Researcher: The target is an AraC family transcriptional regulator from Streptomyces, possibly just one domain of it.

Target sequence: MFDSPDLDLAPYGDIDMTKYVRRSYCSWNDAGQSLLVQCFAHARQVENLLLPGTSDLHLVLCTAGRAVMHVGSEGSSTRRRWTAGRLELMVPGRSTARSYVAASALSTVQVHPRTPS

Starting nanobody, numbered sequentially: EVQLVESGGGLVQPGGSLRLSCAASDYTVRLPYSGWYRQAPGKGREFVAAITRDGRTLYADSVKGRFTISRDNSKNTVYLQMNSLRAEDTAVYYCAAETEYSDDKDYWGQGTQVTVSS

In silico complex, binder last:
Amino acid sequence: MFDSPDLDLAPYGDIDMTKYVRRSYCSWNDAGQSLLVQCFAHARQVENLLLPGTSDLHLVLCTAGRAVMHVGSEGSSTRRRWTAGRLELMVPGRSTARSYVAASALSTVQVHPRTPS
Amino acid sequence: EVQLVESGGGLVQPGGSLRLSCAASDYTVRLPYSGWYRQAPGKGREFVAAITRDGRTLYADSVKGRFTISRDNSKNTVYLQMNSLRAEDTAVYYCAAETEYSDDKDYWGQGTQVTVSS
């Protein structure tokens, strides 16, 4: 869907994300296909969602709600808080497994800036 | 400021049961998220179970079907019912919570030991 020389989102192409998020905004046609900004509403509960590693930077800003995200990667597990105003940087090239429950509606703005040359 | 106090740990035989409790010191502070974590010797802390204030639950695969998390909002207390205990469940169990405040603090209890041994 997001095919561009400046962004490597092909690993997401095989994931049916409609179980996990509802998108309310996408900048793809506004930004010359080199900066992707999306607004999402998230499912209240997610178990073991495998997110593939990509070569691009991926920034997540929580804009509403709160959740504690359990993130598994390469034999390790971390706990991350999502509350309004918090930012997470998704590490390029690292696949993660994510699980959480949310007490309220949870929404984010997510940014894939241009892959550095 | 909220303090979390765990109780209910102990020594138990394989196949036995224990019920852990985690009481918040301030009844009036809402806790949108509460959870249990555990740490065995020489290992990292791992997720066990979580519950939201409105009752949604999440379990680690290793405990699903054996452990049940629950809460009593009138006592601001979270419970972990552990059934069919196994040796690999031996760990220090910690409760954790987030408050409704925008202070971005994670609150953790001191931990309670669970030992499963014959």

All structures and binding outcomes here come from computation, not measurement.

In the first trial, what comes of changing the nanobody's Pro32 to Ser and Thr99 to Val?

Modeller: The pair is predicted to be tolerated, with no clear gain, so the start remains the working design. Pro32 in CDR1 rests against target Arg66, which Thr99 in CDR3 only grazes. Neither replacement holds a contact, though new framework hydrogen bonds to target Ser77 may compensate.

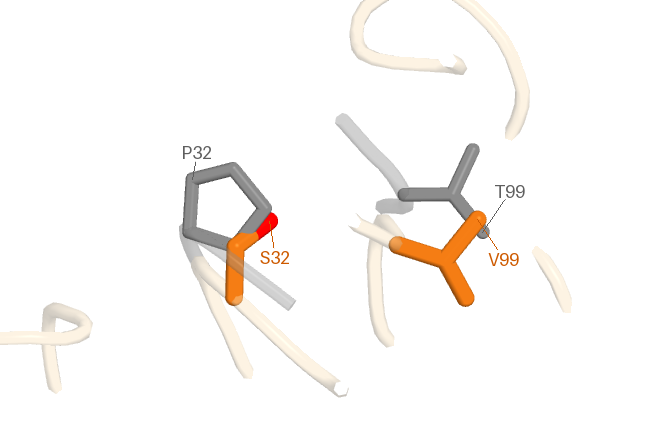
Pro32 to Ser and Thr99 to Val, with old side chains gray and new ones orange; target residues, blue in close-ups, are too distant to appear. In every panel, a dashed line is a polar contact in that particular model; the discussion ignores those that don't recur across predictions.

Researcher: What about Tyr33 to Pro with Arg56 to Trp?

Modeller: That is expected to reduce affinity. Tyr33 in CDR1 lies against target Val68 and Val101 and hydrogen-bonds to His70, and proline does none of this. In CDR2, tryptophan removes a positive charge near target Arg44 and packs against Gln45 and Val101, but any benefit seems outweighed.

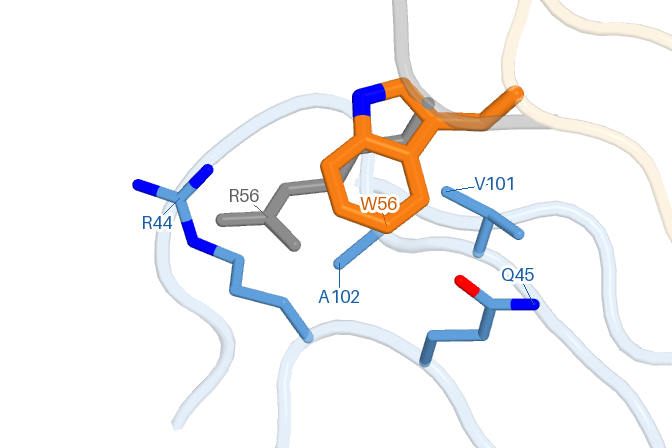
Arg56 to Trp, with target Arg44, Gln45, Val101 and Ala102.

Researcher: And Asp54 to Glu, Tyr101 to Phe and Asp104 to Gly?

Modeller: This variant is predicted to bind more weakly. Glu54 keeps the salt bridge to target Arg44, and position 101 has little contact to lose. The likelier cost is in CDR3, where Gly104 trades salt bridges with target Arg81 and Arg86 for a backbone hydrogen bond to Arg81.

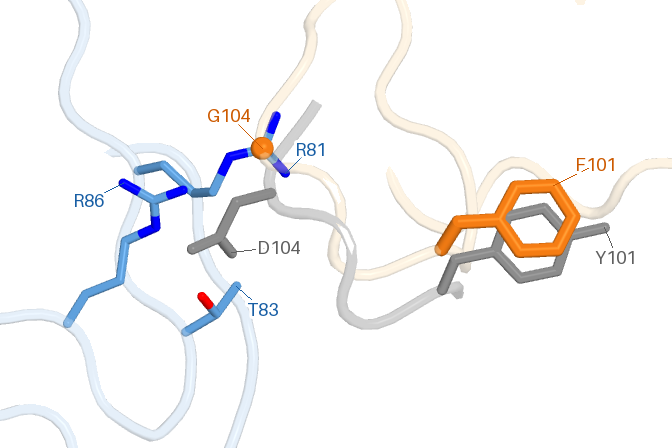
Asp104 to Gly and Tyr101 to Phe, with target Arg81, Thr83 and Arg86.

Researcher: How do Asp54 to Tyr and Asp106 to Phe fare?

Modeller: They are predicted to be severely damaging, and no reliable bound arrangement emerges. Asp54 pairs with target Arg44, and Asp106 in CDR3 with target Arg79 and Arg81. Neutral rings cannot form those salt bridges, which may explain the result.

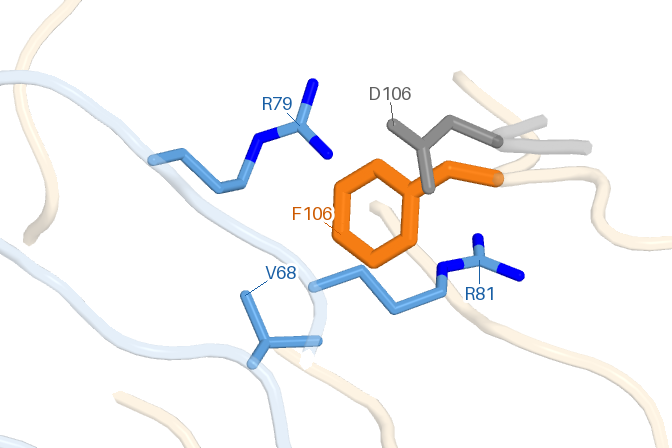
Asp106 to Phe, with target Val68, Arg79 and Arg81.

Researcher: Take Glu98 to Asp, Thr99 to Val and Asp103 to Pro, all in CDR3.

Modeller: Together they are expected to enhance affinity, and all enter the working design. The shorter Asp98 still bridges target Arg66 and Arg81. Pro103 touches target Thr83 and makes a backbone hydrogen bond to Arg81, where aspartate had no lasting contact. The backbones of nanobody Val99 and Glu100 now bond to target Arg66, although Asp104 loses target Arg81. Proline may stiffen the loop favorably, but no substitution can be credited alone.

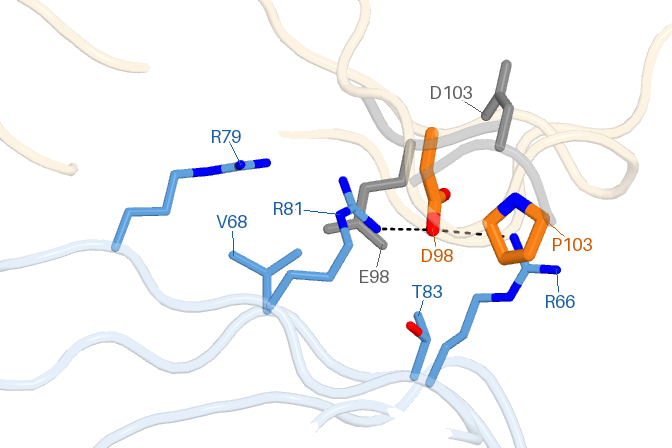
Glu98 to Asp and Asp103 to Pro, with target Arg66, Val68, Arg79, Arg81 and Thr83.

Researcher: What follows from Asp54 to Asn and Asp106 to Glu?

Modeller: Much weaker binding is predicted. Neutral Asn54 loses the salt bridge to target Arg44. Glu106 still pairs with target Arg79 and Arg81, but nanobody Asp98 switches from target Arg66 to Arg79. The lost charge could be responsible, or the longer acid could disturb its neighbors.

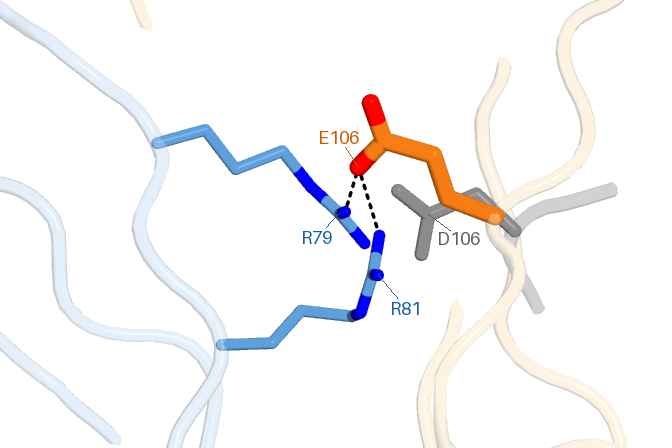
Asp106 to Glu, with target Arg79 and Arg81.

Researcher: And Thr52 to Ile with Asp106 to Trp?

Modeller: These are expected to reduce affinity sharply, leaving no dependable pose. Thr52 in CDR2 sits against target Val101 and Ala103, where isoleucine might crowd. Trp106 puts a bulky, neutral ring in place of the acid that pairs with target Arg79 and Arg81, another plausible cause.

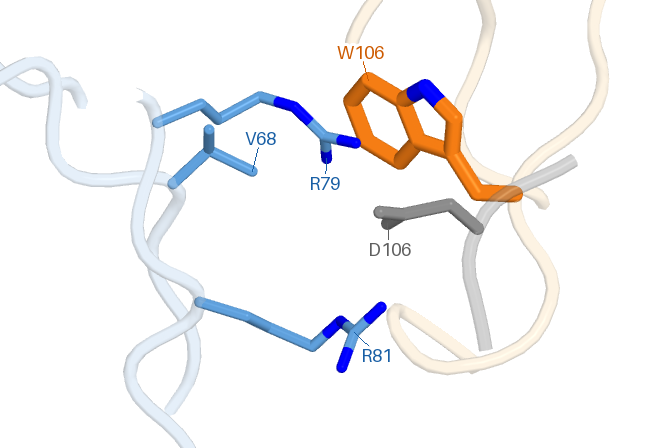
Asp106 to Trp, with target Val68, Arg79 and Arg81.

Researcher: What happens with Pro32 to Glu and Thr52 to Val?

Modeller: This pair is predicted to be advantageous and joins the working design. Valine is about threonine's size but nonpolar, and it adds target Ala102 to the Val101 and Ala103 contacts. Glu32 lies against target Arg66 as proline did. Its charge may suit that arginine, although no salt bridge appears. Nanobody Asp54 also gains contact with target Ala103, while Tyr33 leaves target Val101.

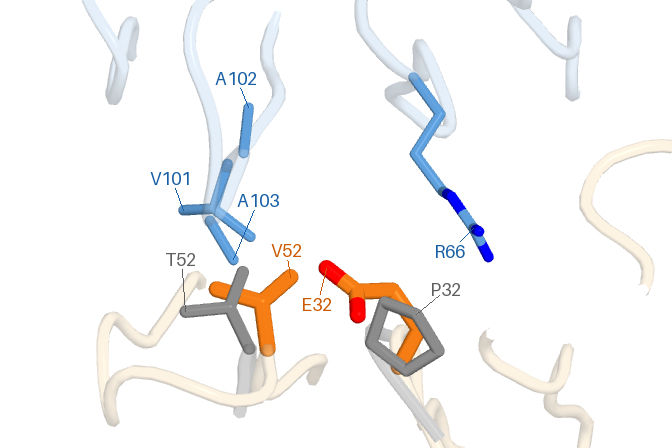
Thr52 to Val and Pro32 to Glu, with target Arg66, Val101, Ala102 and Ala103.

Researcher: How about Tyr33 to Val and Pro103 to Ser?

Modeller: The variant is predicted to bind far more weakly. Val33 keeps target Val68 and gains a backbone bond to Arg79, but loses the His70 hydrogen bond. Ser103 gives up proline's packing against target Arg66 and its backbone bond to Arg81. Both losses may matter.

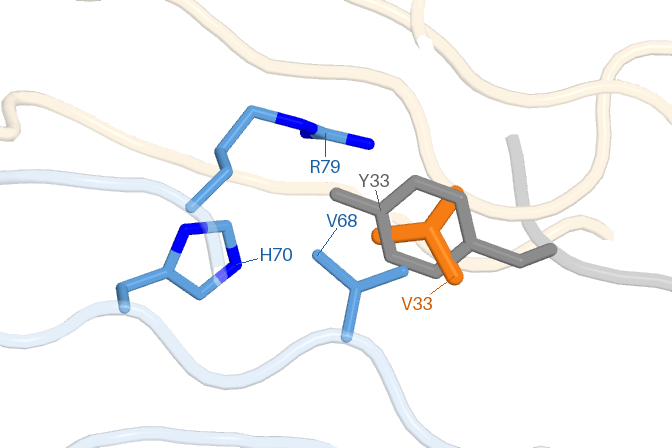
Tyr33 to Val, with target Val68, His70 and Arg79.

Researcher: Consider Tyr33 to His, Asp54 to Glu and Asp98 to Asn.

Modeller: They are predicted to be highly damaging, with no trustworthy complex to inspect. Asn98 removes the charge that pairs with target Arg66 and Arg81. His33 may fall short of target His70, and Glu54 lengthens the acid facing target Arg44. Their effects cannot be separated.

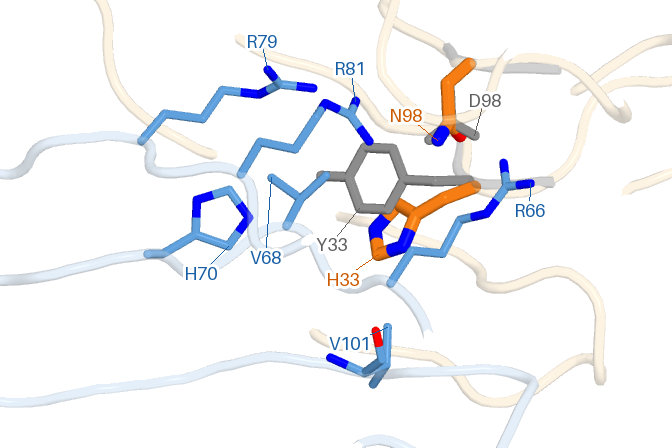
Tyr33 to His and Asp98 to Asn, overlaid on the working design's pose, with target Arg66, His70 and Arg81.

Researcher: What do Tyr33 to Asn and Pro103 to Leu do?

Modeller: They are expected to reduce affinity. Leu103 preserves proline's contacts with target Arg66 and Arg81, so suspicion falls on Asn33. It keeps target Val68 and bonds to Arg79 through its backbone, but loses His70. Nanobody Tyr37 also loses its hydrogen bond to target Arg79.

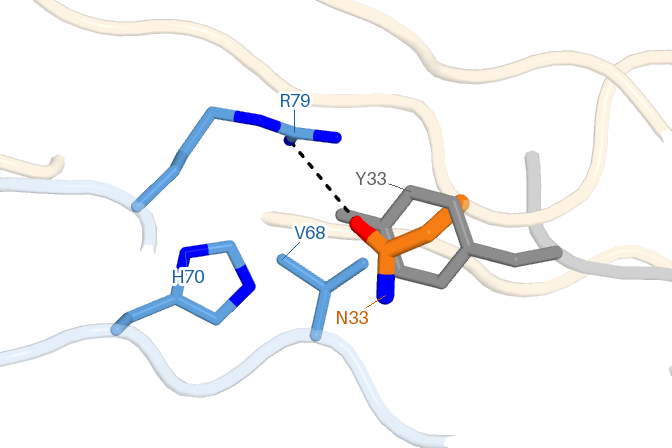
Tyr33 to Asn, with target Val68, His70 and Arg79.

Researcher: And Glu32 to Pro, Val52 to Thr and Tyr101 to Asp?

Modeller: This combination is predicted to bind more weakly. Pro32 still touches target Arg66, but Thr52 misses target Ala102, and nanobody Asp98 loses its Arg66 salt bridge. Position 101 holds no contact either way, so undoing the earlier gain at 32 and 52 is the simplest explanation.

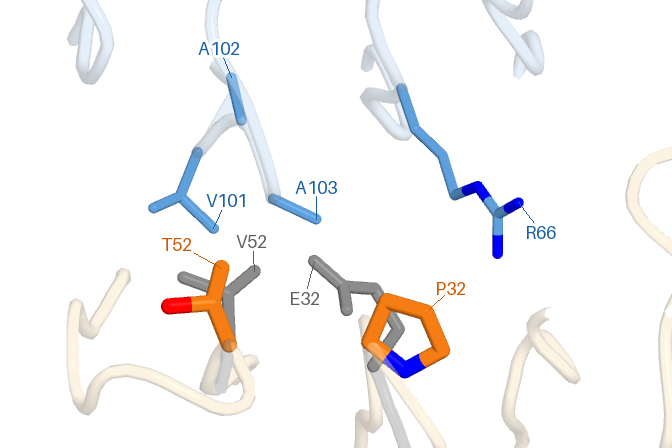
Val52 to Thr and Glu32 to Pro, with target Arg66, Val101, Ala102 and Ala103.

Researcher: What about Asp54 to Tyr, Arg56 to Lys and Asp98 to Gly?

Modeller: A large loss of affinity is expected, and the pose is too uncertain to read. The acids serving target Arg44, Arg66 and Arg81 are removed, while Lys56 retains the positive charge that sat near Arg44. Poorer charge matching is a likely cause.

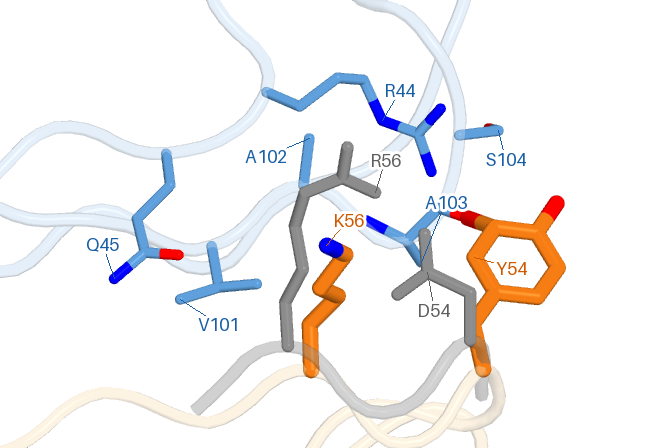
Arg56 to Lys and Asp54 to Tyr, with target Arg44, Gln45, Val101 and Ala103.

Researcher: How does Glu32 to Leu fare with Val52 to Thr?

Modeller: The pair is predicted to be strongly damaging. Leu32 lets go of target Arg66, and Thr52 keeps only target Val101, losing Ala102 and Ala103. The nanobody's Asp54 and Arg56 shed packing too, suggesting that CDR2 sits less snugly.

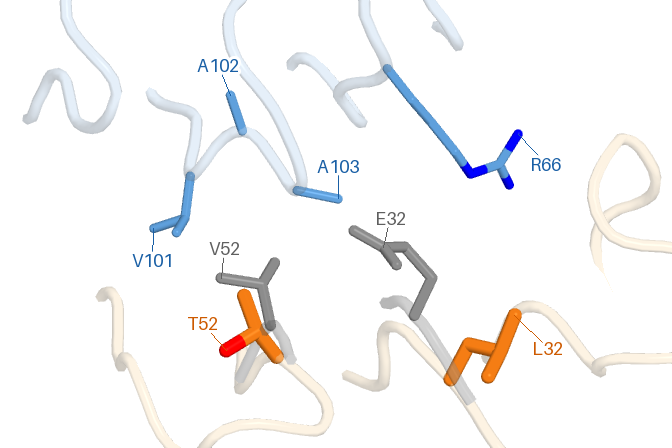
Val52 to Thr and Glu32 to Leu, with target Arg66, Val101, Ala102 and Ala103.

Researcher: And Tyr33 to Phe with Asp104 to Ser?

Modeller: Binding is predicted to be much weaker. Phe33 packs more widely, against target Arg66, Ala67, Val68 and Ala103, but has no hydroxyl for His70. Ser104 exchanges a hydrogen bond to target Thr83 and a salt bridge to Arg86 for a backbone bond to Arg81. Extra packing apparently cannot replace those polar contacts.

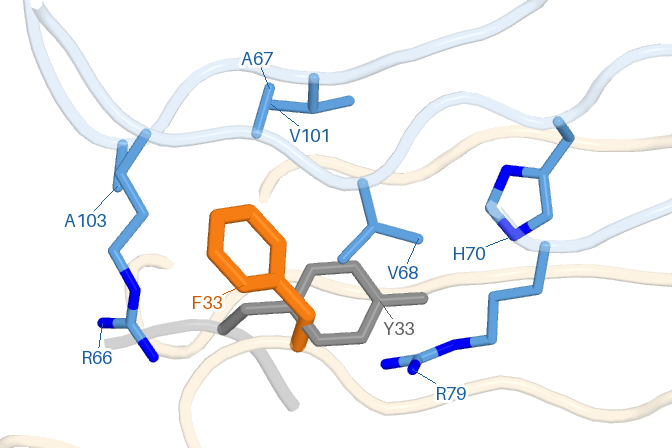
Tyr33 to Phe, with target Arg66, Ala67, Val68, His70 and Ala103.

Researcher: What comes of Glu32 to Pro, Val52 to Thr and Pro103 to Asp?

Modeller: These are expected to reduce affinity greatly. Pro32 keeps target Arg66, and Thr52 again misses target Ala102. Asp103 makes no lasting contact, and nanobody Val99 and Glu100 lose their backbone bonds to target Arg66. The drop exceeds that of the same reversions with Tyr101 to Asp, suggesting that proline supports the loop's shape.

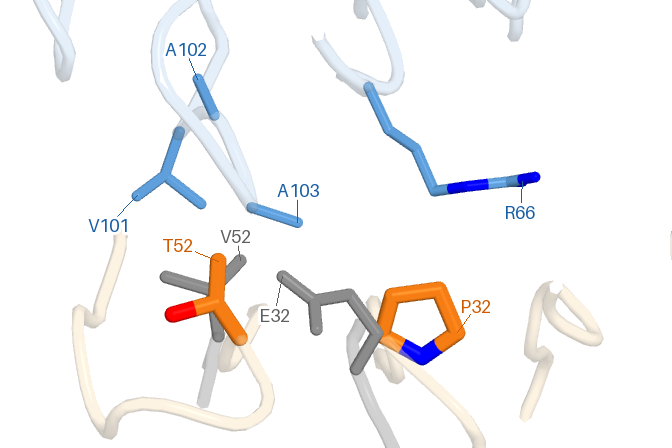
Val52 to Thr and Glu32 to Pro, with target Arg66, Val101, Ala102 and Ala103.

Researcher: Which design comes out best overall?

Modeller: The working design carrying Pro32 to Glu, Thr52 to Val, Glu98 to Asp, Thr99 to Val and Asp103 to Pro. It is predicted to bind more tightly than the start, with moderate confidence in its interface.

Final sequence: EVQLVESGGGLVQPGGSLRLSCAASDYTVRLEYSGWYRQAPGKGREFVAAIVRDGRTLYADSVKGRFTISRDNSKNTVYLQMNSLRAEDTAVYYCAADVEYSPDKDYWGQGTQVTVSS

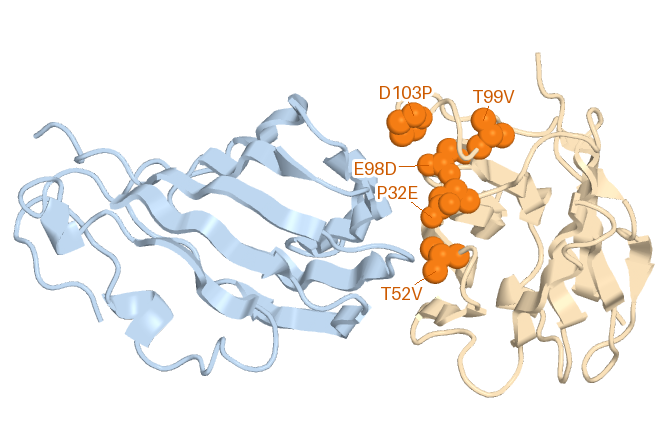
The final complex, with target pale blue, nanobody pale orange and substituted side chains as orange spheres.

Researcher: What does this target want from a binder?

Modeller: The predictions favor acids facing its arginines: nanobody Asp54 for target Arg44, Asp98 for Arg66 and Arg81, Asp104 for Arg86, and Asp106 for Arg79 and Arg81. They also favor Tyr33 reaching target His70, a compact nonpolar Val52 against target residues 101 to 103, Glu32 beside target Arg66, and Pro103 in a CDR3 whose backbone bonds to the arginines. Nanobody Tyr37, Phe47, Leu58 and Trp108 supply further packing, untested here.

Avoid neutralizing or lengthening those aspartates, replacing Tyr33, or putting small polar residues at nanobody position 103. Every trial combines substitutions, so these preferences for single positions remain inferences.